Q: The target is Immunity protein 51 of a polymorphic toxin system, from Mycobacteriaceae.

Target sequence: MDPFFLDDEDPASVALLLSTGDLTVDAAVEAHGHTPNGDFWTGVAEYLISNYRPDLSDVFEFDPEAGTFAAYGNRDQLLALADLMRPAVTDSDAIGALISTATAAGHEFDD

Starting nanobody, numbered sequentially: DVQLQASGGGSVQAGGSLRLSCVASQNPAGININGWYRQVPGSQRERVALIFSGRIKLAGSVEGRFTISRDNAKNSIYLQMNNLKPEDSAVYYCRAFYRKIYWGQGTQVTVSS

Predicted complex (target, then binder):
């Protein structure tokens, strides 16, 4: 699951979590003019869903904080979201390219 | 490592009130102290209250009686427990997330009839 954590302590309320603010990609996010907080990574999730996994539209409840990305939903769909996001979270070149492409397409990050 | 300290437990008669508090002893930037859980010996730990981005989720059995709140300046959370019932007796644990889940050592709440 790295760097994500799946909180399934309550099977009726499963969450996908990411601690933000100390990722290796943070410098790249800041260099592209964004704050790598929970709201930023929610924007990344929304962009990736709309462009690559529209079948996952509206299946998650996002609840970000300054230091945490959080998504609630179905366990298998959350695992798919983690797989979708992992390249952006772990690769500075990947997140840099994503920000550039999403900005050119008019996507707004709420960081 | 993060260490959580829960306090405020004790013995009270049914109908009484207690206020639990939880603080982290080491406090990395981005730690999220966000939940109260309880456990009776021999049972699974159950979620009592969760607070995340100001959104509050309460167990149905405590709605209208318990309130969770957060003090970001002190990096602490609280559980106000009113109209306590004997079935609320348990060890109460606070929980935090920072890359993984951390649990407090718990504070005993005992409600006598």
């Amino acid at each position: 699951m790295d760097p994500f954590f799946l909180d399934d302590e309550d099977p009726a309320s499963v969450a996908l979590l990411l601690s933000t603010g100390d990722l290796t990609v943070d410098a790249a996010v800041e260099a592209h003019g964004h704050t790598p907080n929970g709201d930023f990574w929610t924007g990344v999730a929304e962009y990736l869903i709309s462009n690559y996994r529209p079948d996952l539209s509206d299946v998650f409840e996002f609840d970000p904080e300054a230091g945490t990305f959080a998504a609630y939903g179905n366990r298998d769909q959350l695992l798919a979201l983690a797989d979708l996001m992992r390249p952006a979270v772990t690769d500075s070149d990947a997140i840099g390219a994503l920000i550039s492409t999403a900005t050119a397409a008019g996507h707004e990050f709420d960081d | 490592d993060v260490q959580l300290q829960a306090s405020g437990g004790g013995s009270v008669q049914a109908g009484g009130s207690l206020r639990l508090s939880c603080v982290a002893s080491q406090n990395p930037a981005g730690i999220n102290i966000n939940g109260w859980y309880r456990q009776v010996p021999g049972s699974q730990r159950e979620r009592v209250a969760l607070i995340f981005s100001g959104r509050i989720k309460l167990a149905g059995s405590v709605e209208g009686r318990f309130t969770i709140s957060r003090d970001n300046a002190k990096n602490s959370i609280y559980l106000q427990m009113n109209n306590l019932k004997p079935e609320d007796s348990a060890v109460y644990y606070c929980r935090a997330f920072y890359r993984k889940i951390y649990w407090g050592q718990g504070t005993q709440v005992t409600v006598s009839s």

A: All structures and changes in binding here are computed predictions, not measurements.

Q: What does N32F+R55I+Y98Q do to the starting binder?

A: The modelled interface deteriorates sharply, with no reliable pose. Originally, binder Arg55 in CDR2 forms a salt bridge with target Glu61, and Tyr98 in CDR3 packs on target Ser19 and hydrogen-bonds to Asp22. CDR1's Asn32 only grazes the target. Losing the charge and the ring could both matter, but their effects cannot be separated.

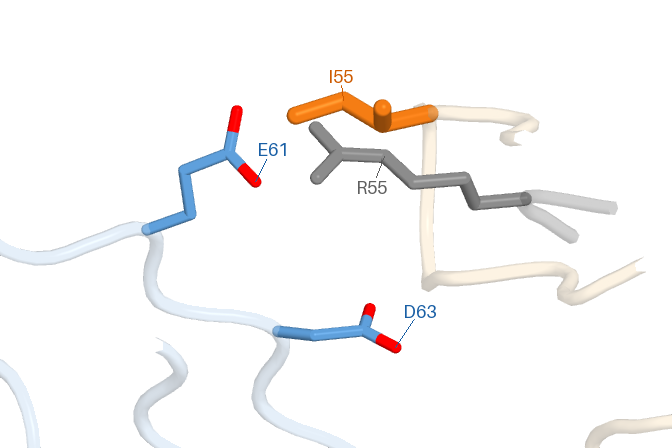
R55I near target Glu61 and Asp63, with the old side chain gray, the new one orange and target residues blue. Dashes in these pictures mark polar contacts in a single prediction; only those that persist from model to model count as bonds in the text.

Q: What about I101V in CDR3?

A: It is predicted to impair binding. Binder Ile101 rests against target Phe5, and the shorter valine may cover that ring less well. The mutant's pose is too uncertain to confirm this.

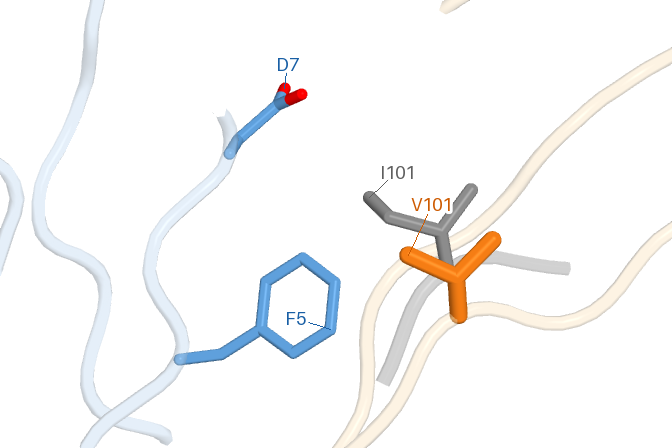
I101V beside target Phe5 and Asp7.

Q: How does A29D+G54K+K57E fare?

A: The modelled interface improves, making this the running best. In CDR2, Lys54 packs against target Asp63 and hydrogen-bonds to it through the backbone, where glycine made no steady contact. Binder Glu57 hydrogen-bonds to target Ser13, replacing a lysine that brushed Glu61. Position 29 in CDR1 stays out of contact.

Binder Arg55 also gains a backbone hydrogen bond to target Asp63, while binder Lys100 loses its packing on target Phe5. A better-seated CDR2 is plausible, but no single mutation can be credited.

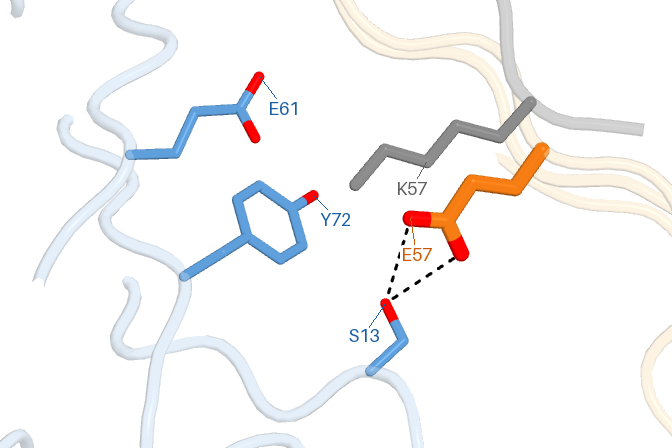
K57E with target Ser13, Glu61 and Tyr72.

Q: And N32G on that running best?

A: This is predicted to destabilize the complex. Binder Asn32 now hydrogen-bonds to target Glu65, whereas glycine makes no steady contact. Removing the side chain altogether may also loosen CDR1.

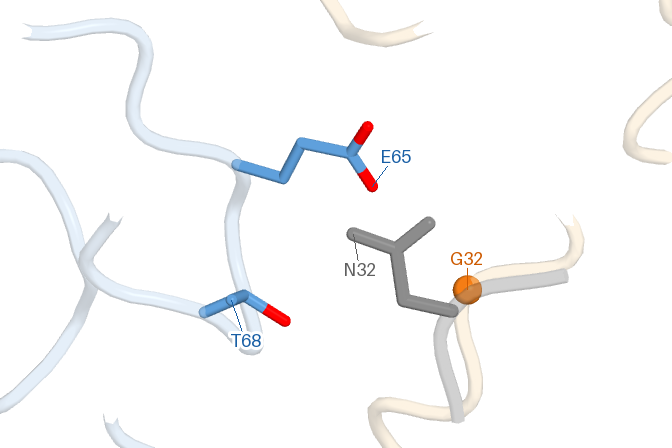
N32G near target Glu65 and Thr68.

Q: What happens with K54E?

A: Predicted binding is impaired. The backbone hydrogen bond to target Asp63 survives, but the lysine's packing gives way to a carboxylate close to that aspartate. Repulsion between like charges is the likely cause.

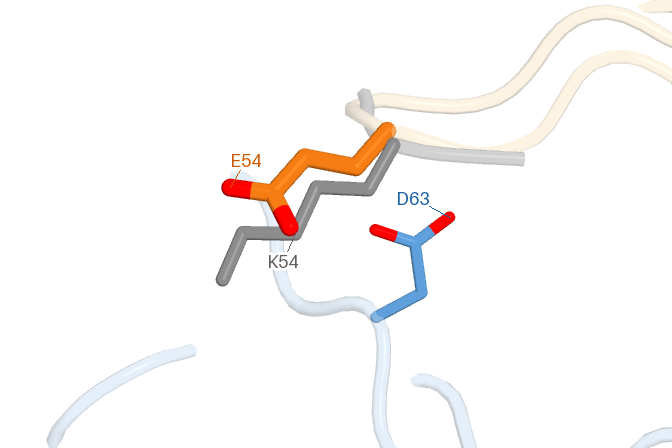
K54E beside target Asp63.

Q: What comes of P28L+S53N?

A: The modelled interface is about as good as before, so the running best stands. Position 28 in CDR1 makes no steady contact either way. In CDR2, Asn53 keeps serine's hydrogen bonds to target Asp63 and the Pro64 backbone, and shifts a backbone hydrogen bond from Glu65 to Asp63. Binder Tyr98 loses its packing on target Ser19.

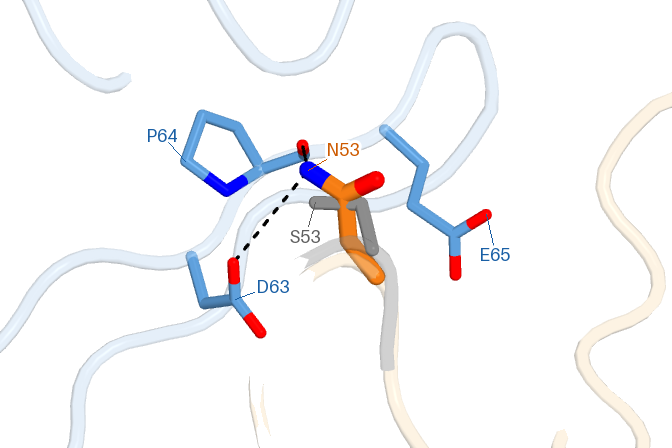
S53N with target Asp63, Pro64 and Glu65.

Q: And S53N+K100Q?

A: This pair is predicted to stabilize the complex and becomes the running best. Binder Asn53 packs against target Pro64 as well as Glu65, with hydrogen bonds involving the backbone at Asp63 and Pro64. CDR3's position 100 only skims target Phe5 as either lysine or glutamine, and framework Arg47 stops packing on target Asp10. The contacts do not clearly explain the gain, and since S53N also appears in a neutral mutant, it cannot take the credit alone.

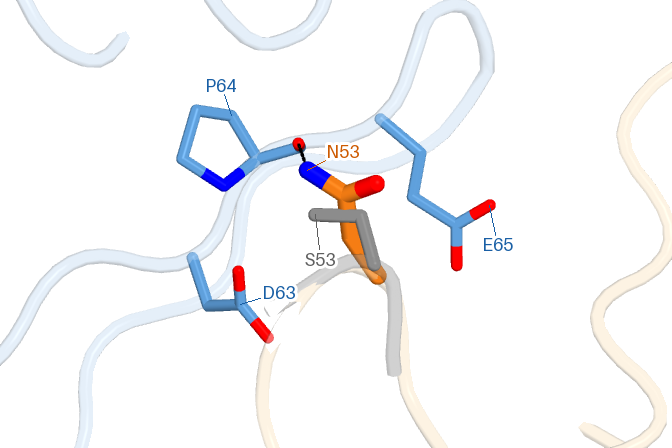
S53N against target Asp63, Pro64 and Glu65.

Q: What does I31F+N34M do?

A: It is predicted to destabilize the complex severely, leaving no trustworthy pose. Neither CDR1 residue has a steady target contact beforehand, so lost contacts offer no explanation. The larger side chains might disturb the loop's own shape.

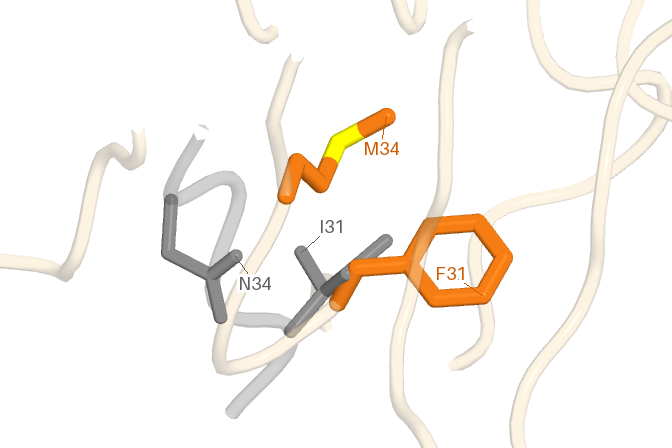
I31F and N34M, with no target residue close enough to draw.

Q: How about F52G in CDR2?

A: The modelled interface improves, and the mutation joins the running best. Binder Phe52 packs on target Leu17, Asp63, Thr68 and Ala70, while glycine only brushes Asp63 and Glu65. The contacts alone do not explain this. Perhaps the ring crowds a partly polar surface, or glycine lets CDR2 settle more comfortably.

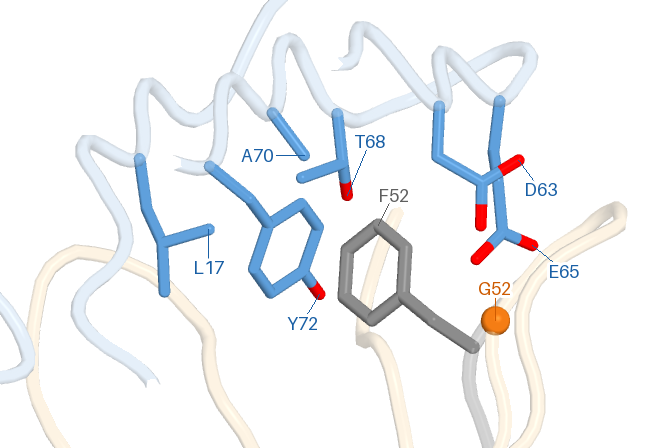
F52G with target Leu17, Asp63, Glu65, Thr68, Ala70 and Tyr72.

Q: What is the effect of R55N+R95L?

A: Predicted binding is greatly impaired, and no dependable pose emerges. Binder Arg55 forms a salt bridge with target Glu61 and packs on Glu61 and Tyr72, while CDR3's Arg95 pairs with target Asp7. Neither replacement carries the positive charge these acidic partners presumably favor.

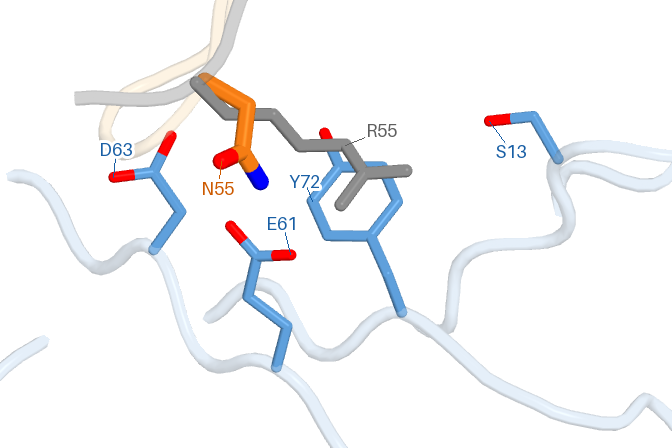
R55N laid onto the earlier design's pose, near target Ser13, Glu61, Asp63 and Tyr72.

Q: And R55N alone?

A: Here too the modelled interface deteriorates sharply. Asparagine scarcely reaches target Glu61 and Asp63, losing arginine's salt bridge, packing and backbone hydrogen bond. The hydrogen bonds from binder Asn32 to target Glu65 and binder Glu57 to target Ser13 also disappear. Arginine's length and charge seem to anchor this region. The separate cost of R95L remains unknown.

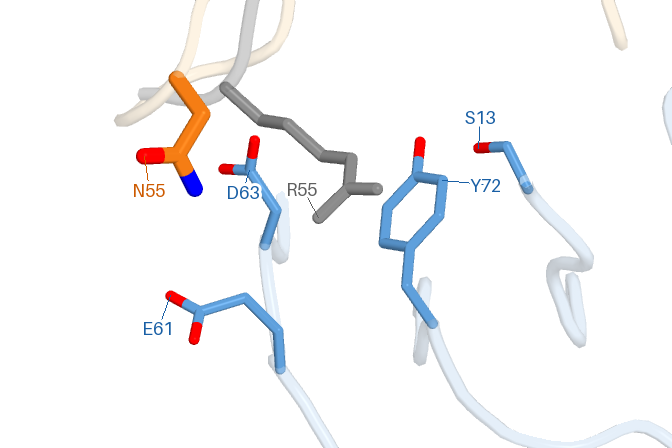
R55N with target Ser13, Glu61, Asp63 and Tyr72.

Q: What does N32S change?

A: Predicted binding is essentially unchanged, and the running best keeps asparagine. Binder Ser32 preserves the hydrogen bond to target Glu65, so a small hydroxyl apparently substitutes for the amide.

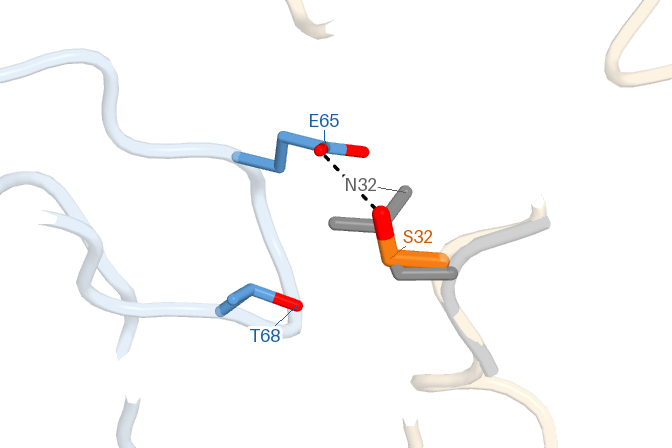
N32S beside target Glu65 and Thr68.

Q: How does G30S+R55W+Y98P turn out?

A: It is predicted to destabilize the complex greatly, and its pose is unreliable. CDR1's Gly30 only grazes target Gly67 and Thr68, but the other positions have more to lose. Tryptophan cannot replace Arg55's salt bridge to target Glu61, and proline lacks the hydroxyl that Tyr98 can offer target Asp22. Either could contribute.

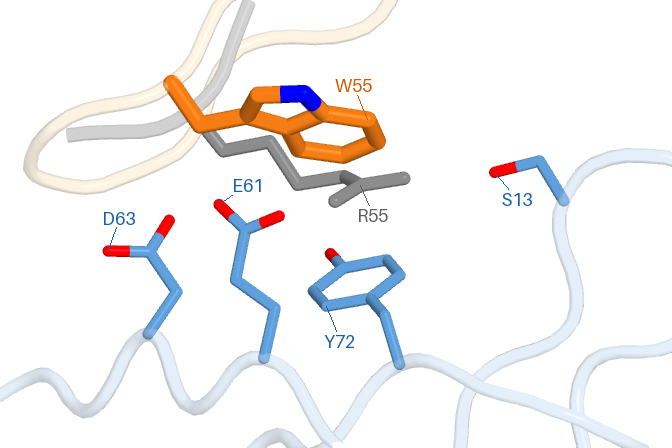
R55W laid onto the earlier design's pose, near target Ser13, Glu61, Asp63 and Tyr72.

Q: What about G30D+N32S+E57Y?

A: The modelled interface deteriorates markedly. Binder Asp30 packs on target Gly67 but brings negative charge near target Asp22. Binder Tyr57 loses glutamate's hydrogen bond to target Ser13 and just brushes Asp10. Binder Ser32 still bonds to target Glu65 and is neutral alone, so suspicion falls on the other mutations.

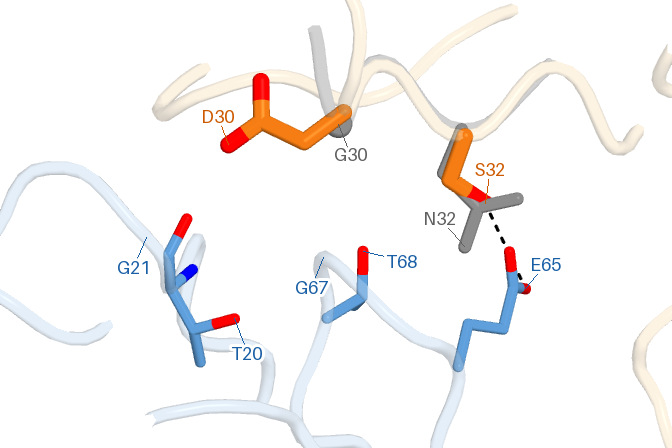
G30D and N32S with target Thr20, Gly21, Glu65, Gly67 and Thr68.

Q: And G30L+I31F+N32A?

A: The modelled interface holds roughly steady, and the running best stays. Binder Leu30 and Phe31 make no steady contact, and Ala32 gives up the hydrogen bond to target Glu65. That bond thus looks dispensable here, so N32G's cost may reflect glycine's flexibility. Tolerance of Phe31 also hints at N34M as the earlier problem, although the backgrounds differ.

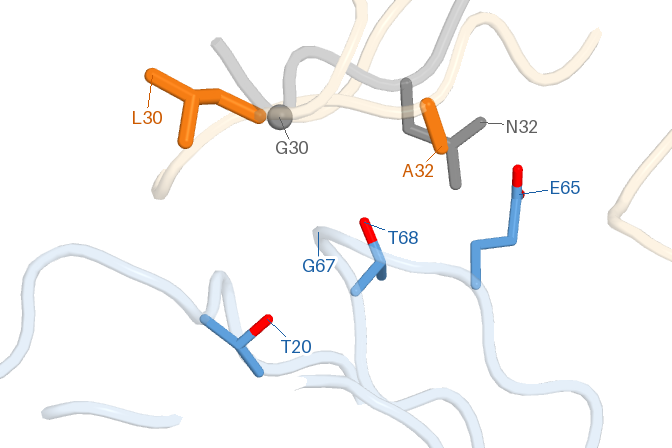
N32A and G30L near target Thr20, Glu65, Gly67 and Thr68.

Q: What does F97I do in CDR3?

A: It is predicted to impair binding severely. Binder Phe97 spans target Phe5, Leu17, Leu18, Ser19 and Thr68, whereas isoleucine reaches only Phe5 and Leu17. Neighboring Tyr98 loses its hold on target Ser19 and Asp22, and new framework hydrogen bonds to target Asp7 and Ser13 do not compensate. The broad, flat ring probably both fills this patch and positions the loop.

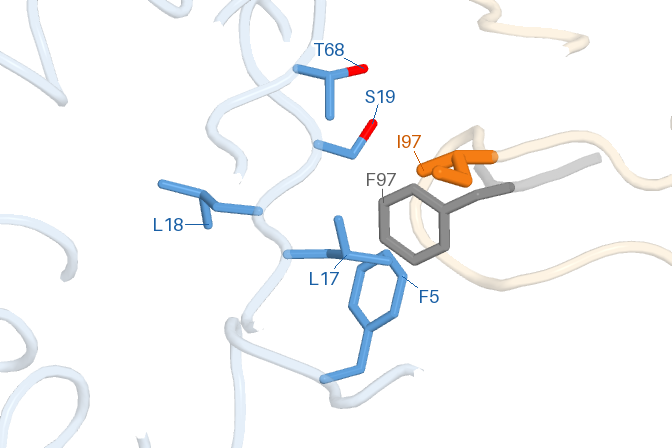
F97I with target Phe5, Leu17, Leu18, Ser19 and Thr68.

Q: How does R55G+F97Y+Y98N fare?

A: The modelled interface deteriorates drastically, with no credible pose. The binder loses Arg55's partner charge for target Glu61 and Tyr98's ring against target Ser19, while adding a hydroxyl at the Phe97 patch. Losing Arg55 might be enough, so tyrosine at 97 cannot be judged separately.

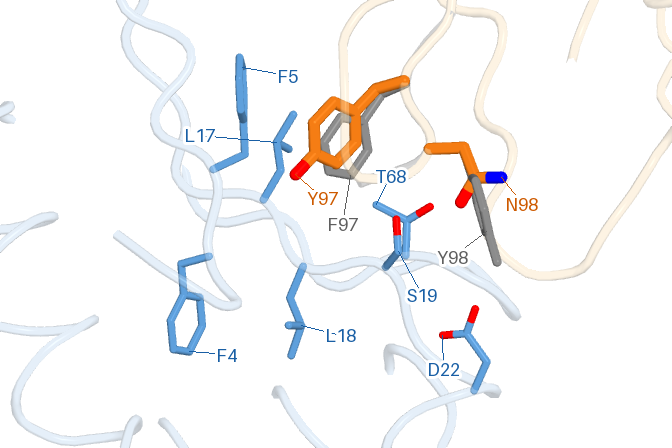
F97Y and Y98N laid onto the earlier design's pose, near target Phe5, Leu17, Ser19, Asp22 and Thr68.

Q: What happens with Y98L+R99T?

A: This is predicted to destabilize the complex. Binder Leu98 hardly meets target Ser19 and cannot hydrogen-bond to Asp22. Binder Thr99 keeps the backbone hydrogen bond to Ser19 but loses arginine's salt bridge with Asp22. Leaving that aspartate without these CDR3 partners probably explains the decline.

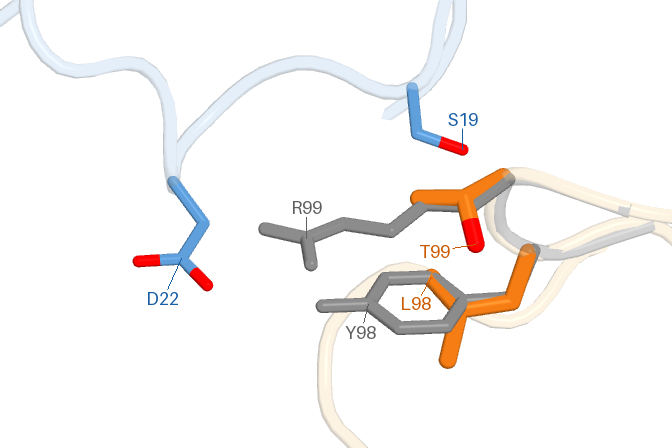
R99T and Y98L beside target Ser19 and Asp22.

Q: Which design is best overall?

A: The one carrying A29D+F52G+S53N+G54K+K57E+K100Q. Its interface is confidently modelled, and it is predicted to bind far better than the start.

Final sequence: DVQLQASGGGSVQAGGSLRLSCVASQNPDGININGWYRQVPGSQRERVALIGNKRIELAGSVEGRFTISRDNAKNSIYLQMNNLKPEDSAVYYCRAFYRQIYWGQGTQVTVSS

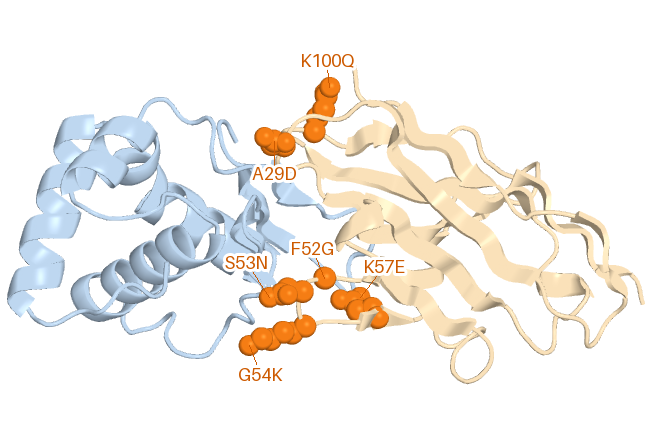
The final complex, with the target pale blue, the binder pale orange and side chains differing from the start as orange spheres.

Q: What does this target want from a binder?

A: The predictions favor a hydrophobic center flanked by positive charges. In CDR3, that means Phe97's ring on the target's Phe5 and Leu17 patch, Ile101 against Phe5, and Tyr98 and Arg99 engaging target Ser19 and Asp22. In CDR2, Arg55 supplies a long, positive side chain for target Glu61. Binder Arg47 and Arg95 also pair with target Asp7, and binder Arg70 with target Glu65, though none is tested alone.

Elsewhere in CDR2, the models favor glycine over phenylalanine at 52, lysine over glutamate at 54, and polar residues at 53 and 57 to meet the target's Asp63–Glu65 loop and Ser13. They argue against placing acidic side chains near target Asp63 or probably Asp22, putting glycine at binder position 32, and shortening the side chains at 55, 97 or 101.